User: The target is DUF724 domain-containing protein 4-like from Camelina sativa, possibly just one domain of it.

Target sequence: MTLILYTIKAILIVDVPPPGSGEDIVLPFTKTLDYWKEYELSEFYNRIPQRPHFRPLFYSLGIFREWVALSLTMTFIELTKIVDDIGEDTPRSKLDGYKEASEMLEEHGFDVKAPLSRIKELLSVVKNGLKNIIEEQKGVEKDV

Starting minibinder, 89 residues: GAEELIKELEEMLDQGDKVFPFALFLKVLEVVKEKYKNVKDKSKRDKKANKAFSAYIKYIRVLFNPNSTEEDKERTKKELLEEVKKVGQ

Structure prediction before any mutation:
């Protein structure tokens, strides 16, 4: 678990149902900051409808919840922009960070399937790794 | 302690736009949480924390605005450090 995910989980104290297909999304905070309108109107935020639940933030102290949620929303927008221009020349350490950020956003209910898939594809680019991946896929076709 | 976390924050700020913004936010949050332990006046505590997080947002917006000057980046960086250090005082 990387530092980013560890820090967020260290904030979490209360047992919360897993994120999922719930109709009753109750946010752990009230939106009071002026920044929400700007970020929620961003073209990058609206490419795919976003309904983040932010459930992990129920573990955080109330005053911090909206600030963390806002920063996650900014992170989603920034990550979307970054992945638009991402290529094979991106250092692996940056790709690992982008993957970690995407997984954290997913835990909070953002739809990051497209950027996360692209990041994982780039992480799998290794001179001999494609052959190993094909062989592992054939060998891992489940006997269980 | 808070002093050690502030030193780590300073090191991250010295890296400028090479640090992922949310990683910087988490460090600011760590400092604020550490300083929060020792403040009993809830209203004063919340006001100073909000100022620190507002300074973070302002810094990130300047850092990634292509029209920002190096002077703007340096000013907002120093303002962020000042507001974070004021938490708990």
């Amino acid at each position: 678990m990387t530092l980013i995910l560890y820090t967020i989980k260290a904030i979490l104290i209360v047992d919360v149902p897993p994120p999922g297909s719930g109709e009753d999304i109750v946010l752990p905070f009230t939106k009071t900051l002026d920044y929400w309108k700007e970020y929620e109107l961003s073209e990058f935020y609206n490419r795919i409808p976003q309904r983040p639940h932010f459930r992990p933030l129920f573990y955080s102290l109330g005053i911090f919840r909206e600030w963390v949620a806002l920063s996650l929303t900014m992170t989603f927008i920034e990550l979307t922009k970054i992945v638009d221009d991402i290529g094979e020349d991106t250092p692996r350490s940056k790709l690992d960070g982008y993957k970690e950020a995407s997984e954290m956003l997913e835990e909070h209910g953002f739809d990051v399937k497209a950027p996360l898939s692209r990041i994982k594809e780039l992480l799998s680019v290794v001179k001999n790794g494609l052959k190993n991946i094909i062989e592992e896929q054939k060998g891992v076709e489940k006997d269980v | 302690g808070a002093e050690e976390l502030i030193k780590e924050l300073e090191e991250m700020l010295d890296q400028g736009d090479k640090v992922f913004p949310f990683a910087l936010f988490l460090k600011v949050l760590e400092v604020v949480k550490e300083k929060y332990k020792n403040v009993k006046d809830k209203s004063k505590r919340d006001k100073k924390a909000n100022k620190a997080f507002s300074a973070y947002i302002k810094y990130i917006r300047v850092l990634f605005n292509p029209n920002s000057t190096e002077e703007d980046k340096e000013r907002t960086k120093k303002e962020l450090l000042e507001e974070v250090k004021k938490v708990g005082q």

How does the binder sit?

Reply: The structures and outcomes here are all computed predictions, untested by experiment. The binder's second and third helices lie against a largely helical, hydrophobic target surface. Binder Phe20, in a loop, meets target Thr75, Tyr98 and Ala101. From helix 2, Phe22 and Phe25 cover the area around target Ser71, while Leu29, Val32, Lys33 and Tyr36 gather around target Phe64. From helix 3, Asn50, Phe53 and Ile57 touch target Trp67, and Arg61 forms a salt bridge with target Glu38.

User: Summarise what S54T with I57D does to binding.

Reply: Predicted binding is greatly reduced against the starting design, our running best. In helix 3, Ile57 rests on target Tyr35, Trp67 and Met74. Asp57 keeps Tyr35 and hydrogen-bonds to target Tyr39, but loses the other two, while Thr54 only grazes the target. A charge among nonpolar groups is probably costly, though the two mutations aren't separated.

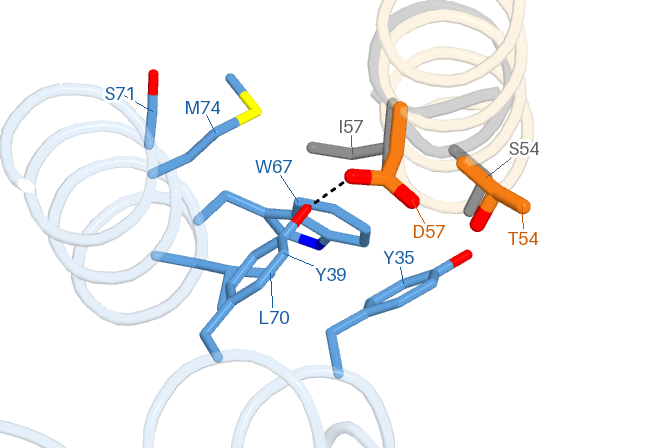
I57D and S54T near target Tyr35, Tyr39, Trp67 and Met74, with old side chains gray, new ones orange and target residues blue. Each close-up shows one of several predicted models, with close polar atoms joined by dashes; the text goes by what most predictions agree on, which may be fewer bonds.

User: Does binding rise after Y36M?

Reply: No, it is predicted to stay flat. Binder Tyr36 touches target Ile63 and Phe64, and methionine keeps only Phe64. A flexible nonpolar side chain seems an adequate substitute for the ring, but the running best stands.

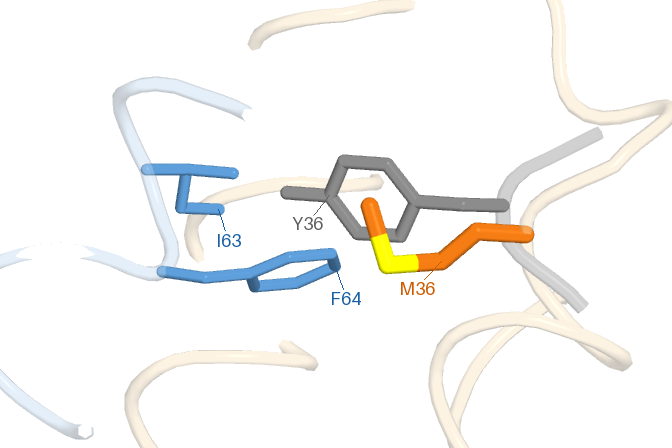
Y36M beside target Ile63 and Phe64.

User: Is binding diminished in the F53Y variant?

Reply: Yes, it is predicted to be diminished. Binder Phe53 lies against target Phe64 and Trp67. Tyrosine stays on Trp67 and hydrogen-bonds to its backbone and to target Ser71, but loses Phe64. The new bonds apparently don't repay the lost packing and the cost of taking a hydroxyl out of water.

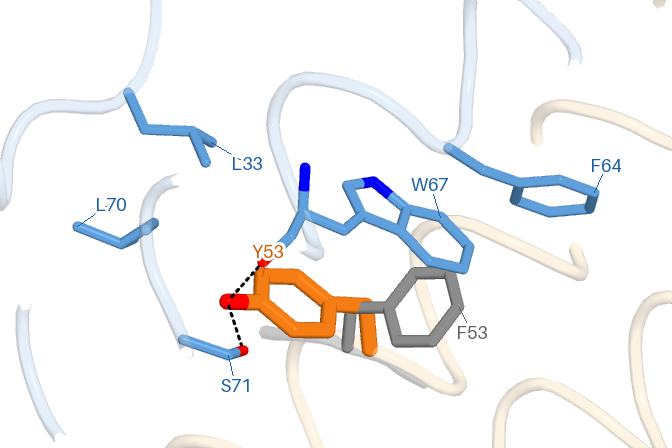
F53Y with target Phe64, Trp67 and Ser71.

User: Tell me whether F20Y with V32L affects binding.

Reply: It seems to: modelled binding weakens. Binder Tyr20 still meets target Thr75, Tyr98 and Ala101, and Leu32 still meets target Phe64. Both side chains grow while keeping the same partners, so the contacts don't explain the decline or show which mutation causes it.

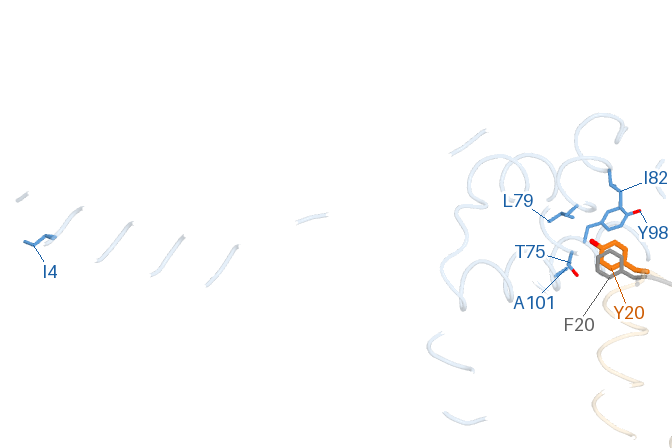
F20Y near target Thr75, Tyr98 and Ala101.

User: Claim: the F25R variant is a better binder than the running best. Agree or disagree?

Reply: Disagree; it is expected to bind worse. Binder Phe25 covers target Trp67, Val68 and Ser71, whereas arginine reaches only Ser71. The binder shifts, gaining some contacts, but its Phe20 leaves target Thr75 and its Phe22 leaves Ser71. A charged, flexible chain probably replaces the flat nonpolar ring poorly.

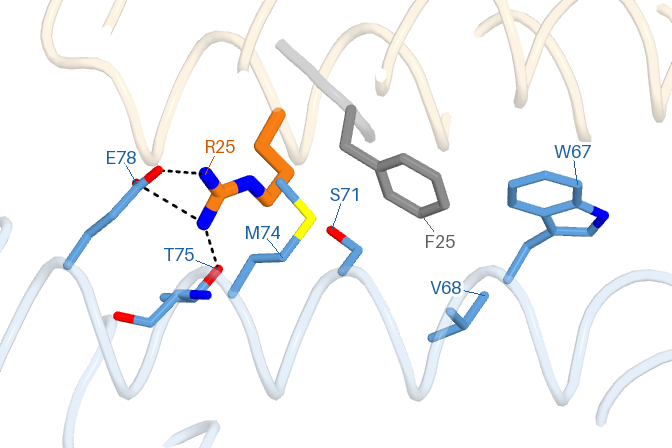
F25R with target Trp67, Val68 and Ser71.

User: What is the consequence of L26N?

Reply: Predicted binding is essentially unaltered. Binder Leu26 touches target Thr7, and asparagine finds no lasting partner. Meanwhile binder Phe20 gains target Leu79, and Phe22 gains target Val68 and a backbone hydrogen bond to Thr75. The Thr7 contact may be minor, or these gains may offset it. The mutation isn't kept.

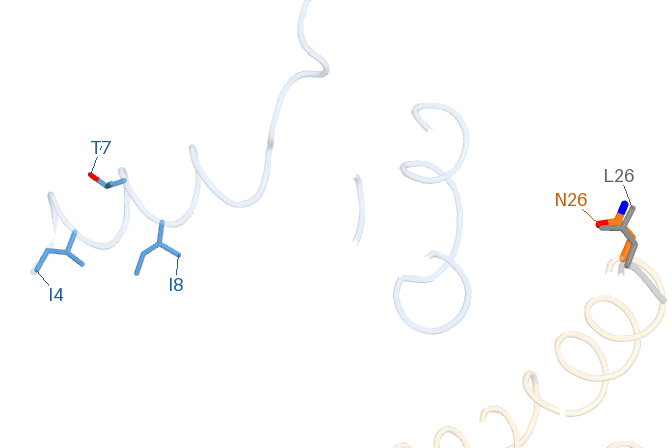
L26N near target Ile4, Thr7 and Ile8.

User: Determine whether binding rises after Y56F with I57L.

Reply: No, it falls sharply in the prediction. Binder residue 56 goes from brushing target Ser71 to resting on Met74, while Leu57 keeps target Tyr35 and Trp67 but trades Met74 for Leu70. Elsewhere, binder Phe22 loses Ser71, Phe25 loses Trp67, and Arg61 loses its hydrogen bond to target Tyr39. Either mutation could be disturbing the fit, despite both being hydrophobic.

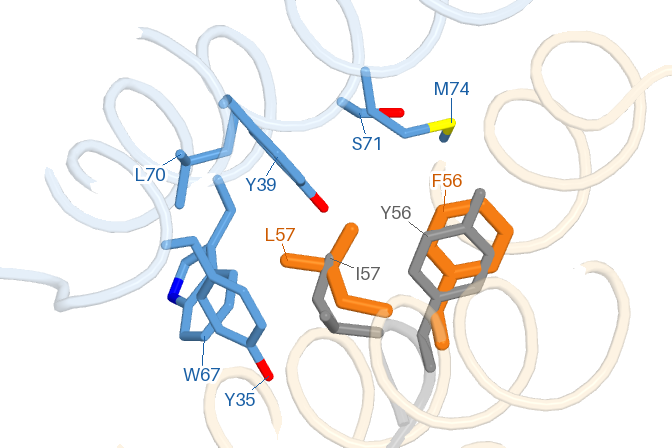
I57L and Y56F near target Tyr35, Trp67, Leu70 and Met74.

User: Does F22T with F53H diminish binding?

Reply: Yes, predicted binding is greatly diminished. The variant can't be placed reliably on the target, so its contacts are unknown. Binder Phe22 ordinarily meets target Ile8, Ser71, Leu72, Thr75 and Met104, and Phe53 meets target Phe64 and Trp67. Making both smaller and more polar plausibly removes too much hydrophobic surface.

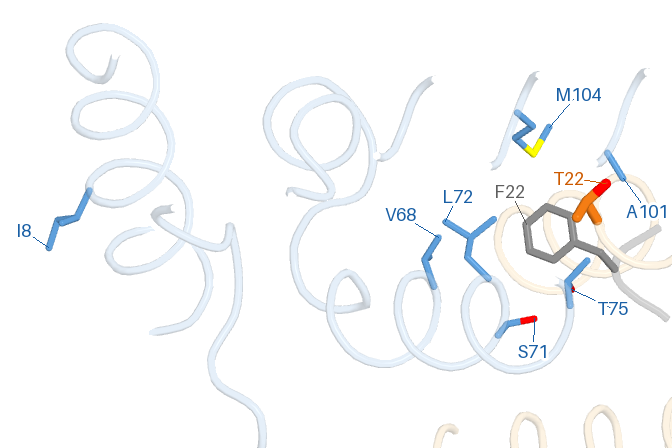
F22T with target Ile8, Ser71, Leu72, Thr75 and Met104.

User: Do A23S and F25Y together affect binding?

Reply: They seem to: computed binding weakens greatly. Binder residue 23 has no consistent target partner before or after. Tyr25 keeps target Val68 and Ser71 but loses Trp67, as arginine does. The hydroxyl may dislodge the ring, although serine, which favors helices less than alanine, could contribute.

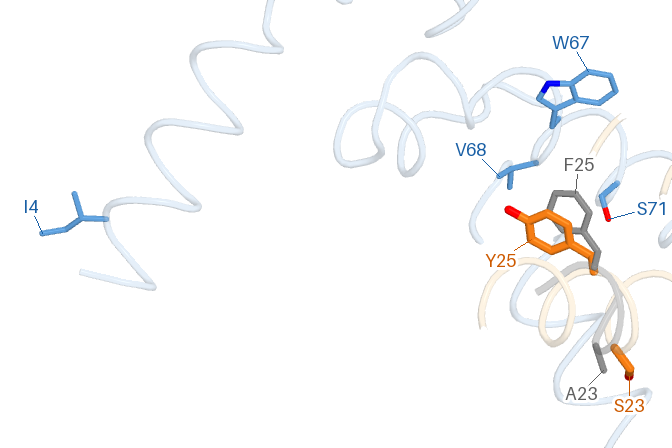
F25Y and A23S near target Trp67, Val68 and Ser71.

User: Claim: F20H with F25A beats the running best. Agree?

Reply: Disagree; it is predicted to bind far worse. Binder His20 keeps target Thr75 and Ala101 but loses Tyr98. Ala25 merely skims target Ser71, giving up Trp67 and Val68. The binder shifts, and its Tyr36 leaves target Ile63. Lost nonpolar packing is a likely cause, with each mutation's share unknown.

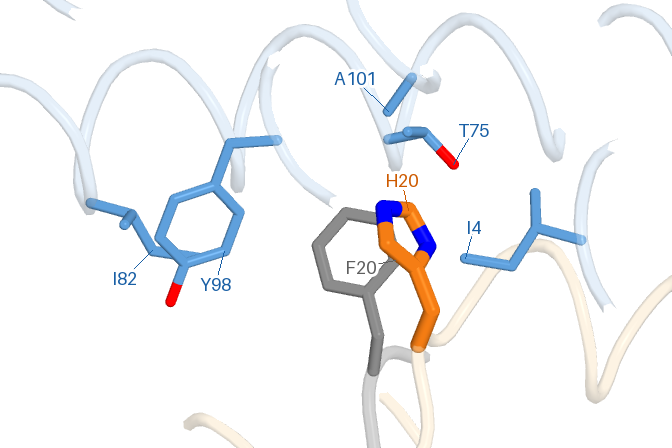
F20H near target Thr75, Tyr98 and Ala101.

User: Summarise the effect of L26F with K33S.

Reply: Binding is expected to be greatly reduced. Binder residue 26 loses target Thr7, and residue 33 loses target Phe64. Gains elsewhere, including binder Phe20 on target Leu79 and Ile82, don't compensate. Since L26N sheds Thr7 harmlessly, the trouble may be the bulky new ring or the loss of lysine's long carbon chain.

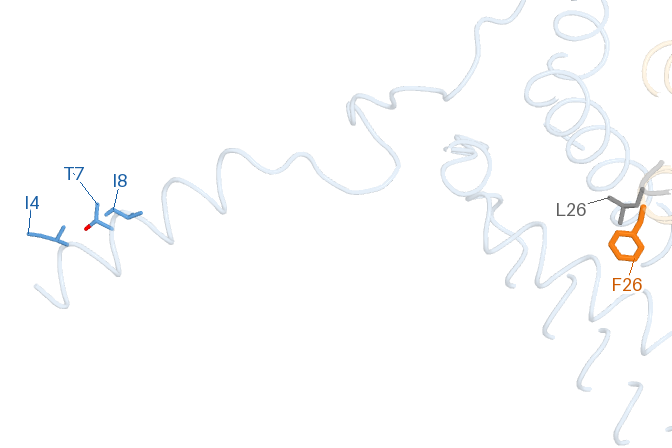
L26F near target Ile4, Thr7 and Ile8.

User: Does binding rise after I57V?

Reply: Yes, predicted binding rises, and this variant becomes the running best. Binder Val57 meets target Tyr35, Trp67 and Met74, just as isoleucine does, so the contacts alone don't explain the gain. Valine is one carbon smaller and may fit more easily while staying nonpolar, which is consistent with the poor aspartate and leucine variants.

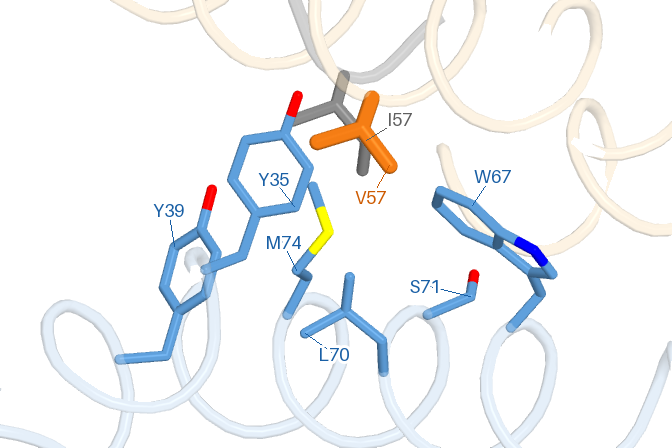
I57V with target Tyr35, Trp67 and Met74.

User: With Val57 in place, is binding diminished by D46E?

Reply: No, it is predicted to be about the same. Binder Asp46 touches target Ile63, and the longer glutamate has no regular partner. An acid against a nonpolar side chain probably contributes little anyway. Asp46 stays.

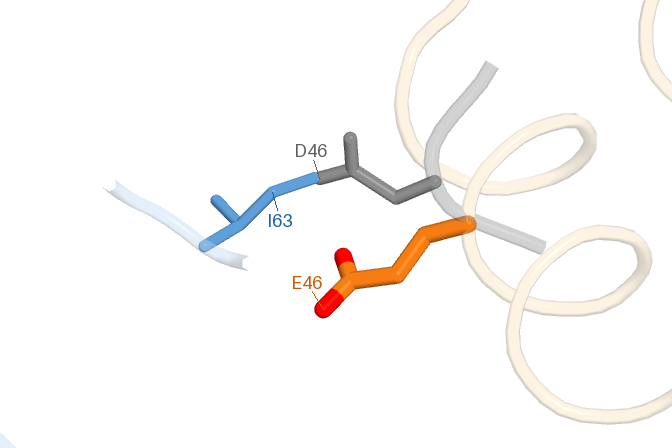
D46E near target Ile63.

User: Tell me whether F53V affects binding.

Reply: It seems to: predicted binding weakens drastically, and no dependable binding arrangement emerges. This single mutation removes the binder's ring from target Phe64 and Trp67. Valine is nonpolar but presumably too short to span them, so hydrophobicity alone appears insufficient here.

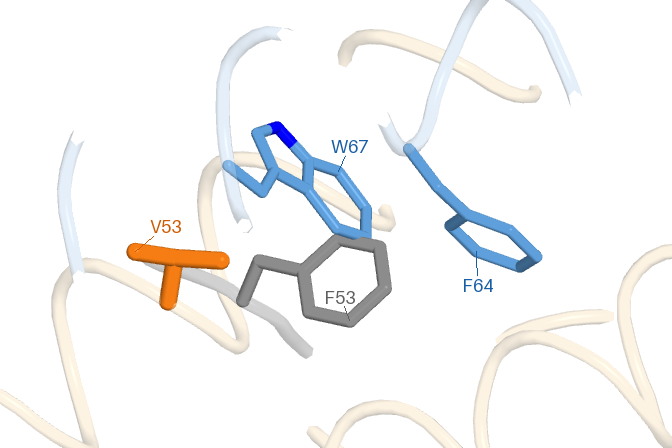
F53V with target Phe64 and Trp67.

User: Claim: F53V combined with S54R binds better than the running best. Agree or disagree?

Reply: Disagree; it is expected to bind far worse, and its position on the target is again uncertain. Binder Ser54 only brushes target Tyr35 and Trp67, and a long arginine there doesn't make up for the missing ring. F53V alone does comparable damage, so this says little about arginine itself.

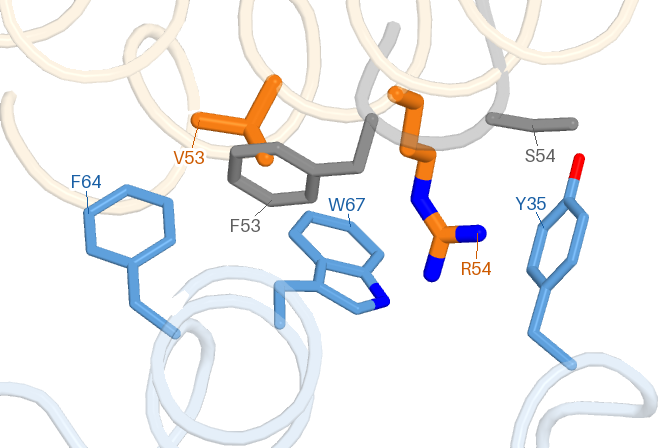
F53V and S54R near target Tyr35, Phe64 and Trp67.

User: What is the binding consequence of A49I with F64H?

Reply: Predicted binding is enhanced, making this the running best, with Val57 retained. Both mutations are in helix 3. Binder Ala49 hardly reaches target Ile63, whereas isoleucine settles against Ile63 and target Phe64. The binder's own Phe64 only grazes target Glu78, while histidine rests against it. Isoleucine plausibly fills a nonpolar gap, and histidine may suit an acidic neighbour, but neither can be credited alone.

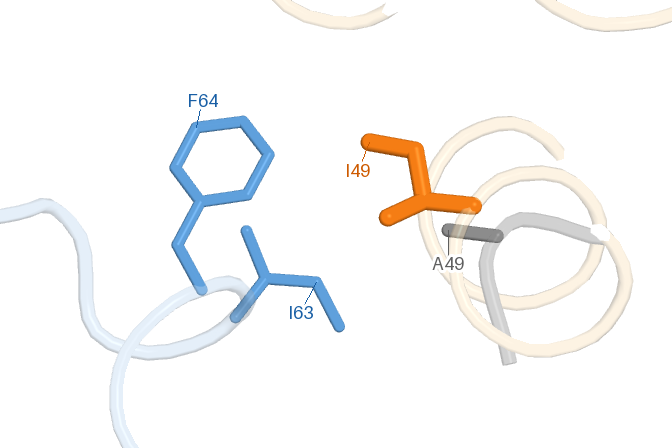
A49I with target Ile63 and Phe64.

User: Determine whether binding rises after F53H with K58Q.

Reply: No, modelled binding falls steeply, and the binder sits differently on the target. His53 keeps target Phe64 but loses Trp67, and binder residue 58 loses its faint contact with target Tyr35. Given the other variants at 53, I suspect the smaller, polar ring, though this pair doesn't isolate it.

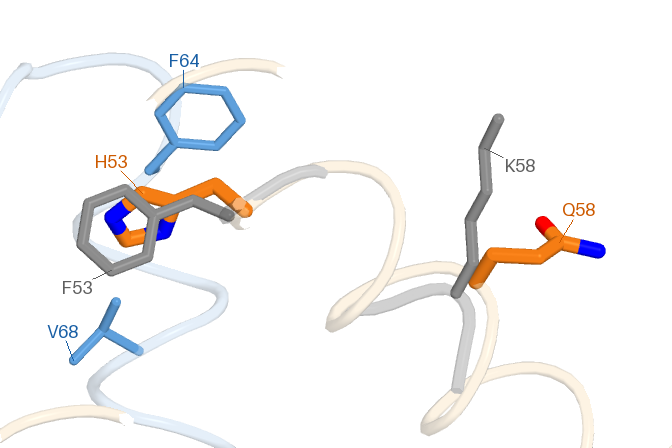
F53H and K58Q near target Phe64 and Val68, with the old binder laid onto the new pose.

User: Is binding diminished in the N50D variant?

Reply: No, it is predicted to be undiminished, though no better, so Asn50 stays. Like asparagine, binder Asp50 lies against target Trp67 and hydrogen-bonds to it, probably because both offer a similarly placed oxygen. Nearby, binder Tyr36 gains target Ile63 as Asp46 and Ile49 lose it, and Val57 loses Trp67.

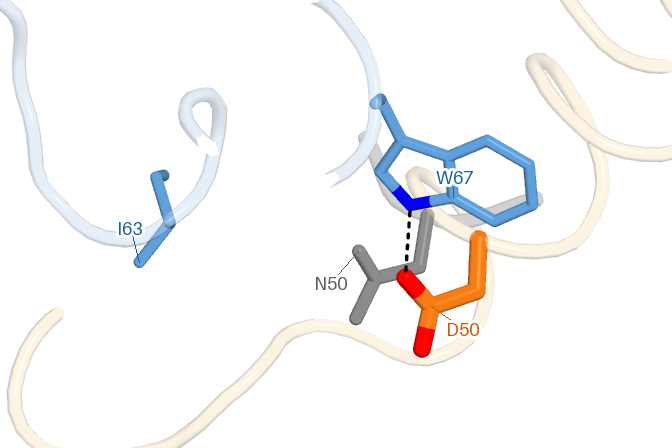
N50D with target Ile63 and Trp67.

User: Which design is best overall?

Reply: The one carrying A49I, I57V and F64H. It is predicted to bind far better than the start, with a confidently modelled interface.

Final sequence: GAEELIKELEEMLDQGDKVFPFALFLKVLEVVKEKYKNVKDKSKRDKKINKAFSAYVKYIRVLHNPNSTEEDKERTKKELLEEVKKVGQ

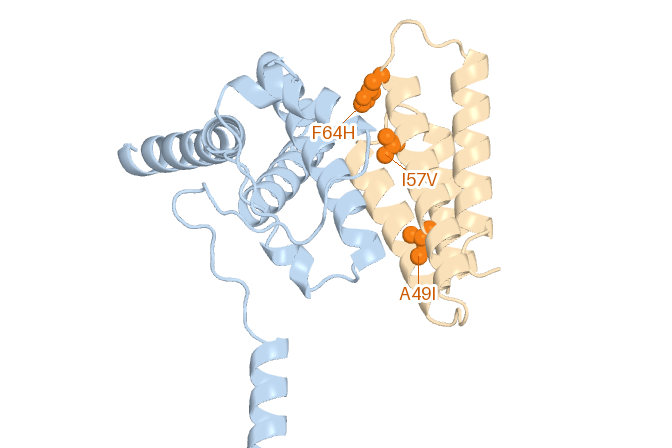
The whole final complex, with the target pale blue, the binder pale orange and side chains that differ from the start as orange spheres.

User: What does this target want from a binder?

Reply: The predictions favor close nonpolar packing around target Phe64 and Trp67. The clearest requirement is phenylalanine at binder position 53, spanning both. Phenylalanine is also favored at 25, against target Trp67, Val68 and Ser71. Binder Phe20 and Phe22 extend the interface around target Thr75 and look worth keeping, though they change only in paired mutations.

Binder position 57 does best with a compact valine among target Tyr35, Trp67 and Met74. Ile49, against target Ile63 and Phe64, and His64, against target Glu78, are favored as a pair. Binder position 50 can hydrogen-bond to Trp67 with either asparagine or aspartate. Binder Arg61 pairs with target Glu38 and Tyr39, though no variant probes it, and positions 26, 36 and 46 each tolerate the substitution made there alone.

The predictions argue against shrinking the central rings, adding hydroxyls or charge to them, or trading their packing for hydrogen bonds.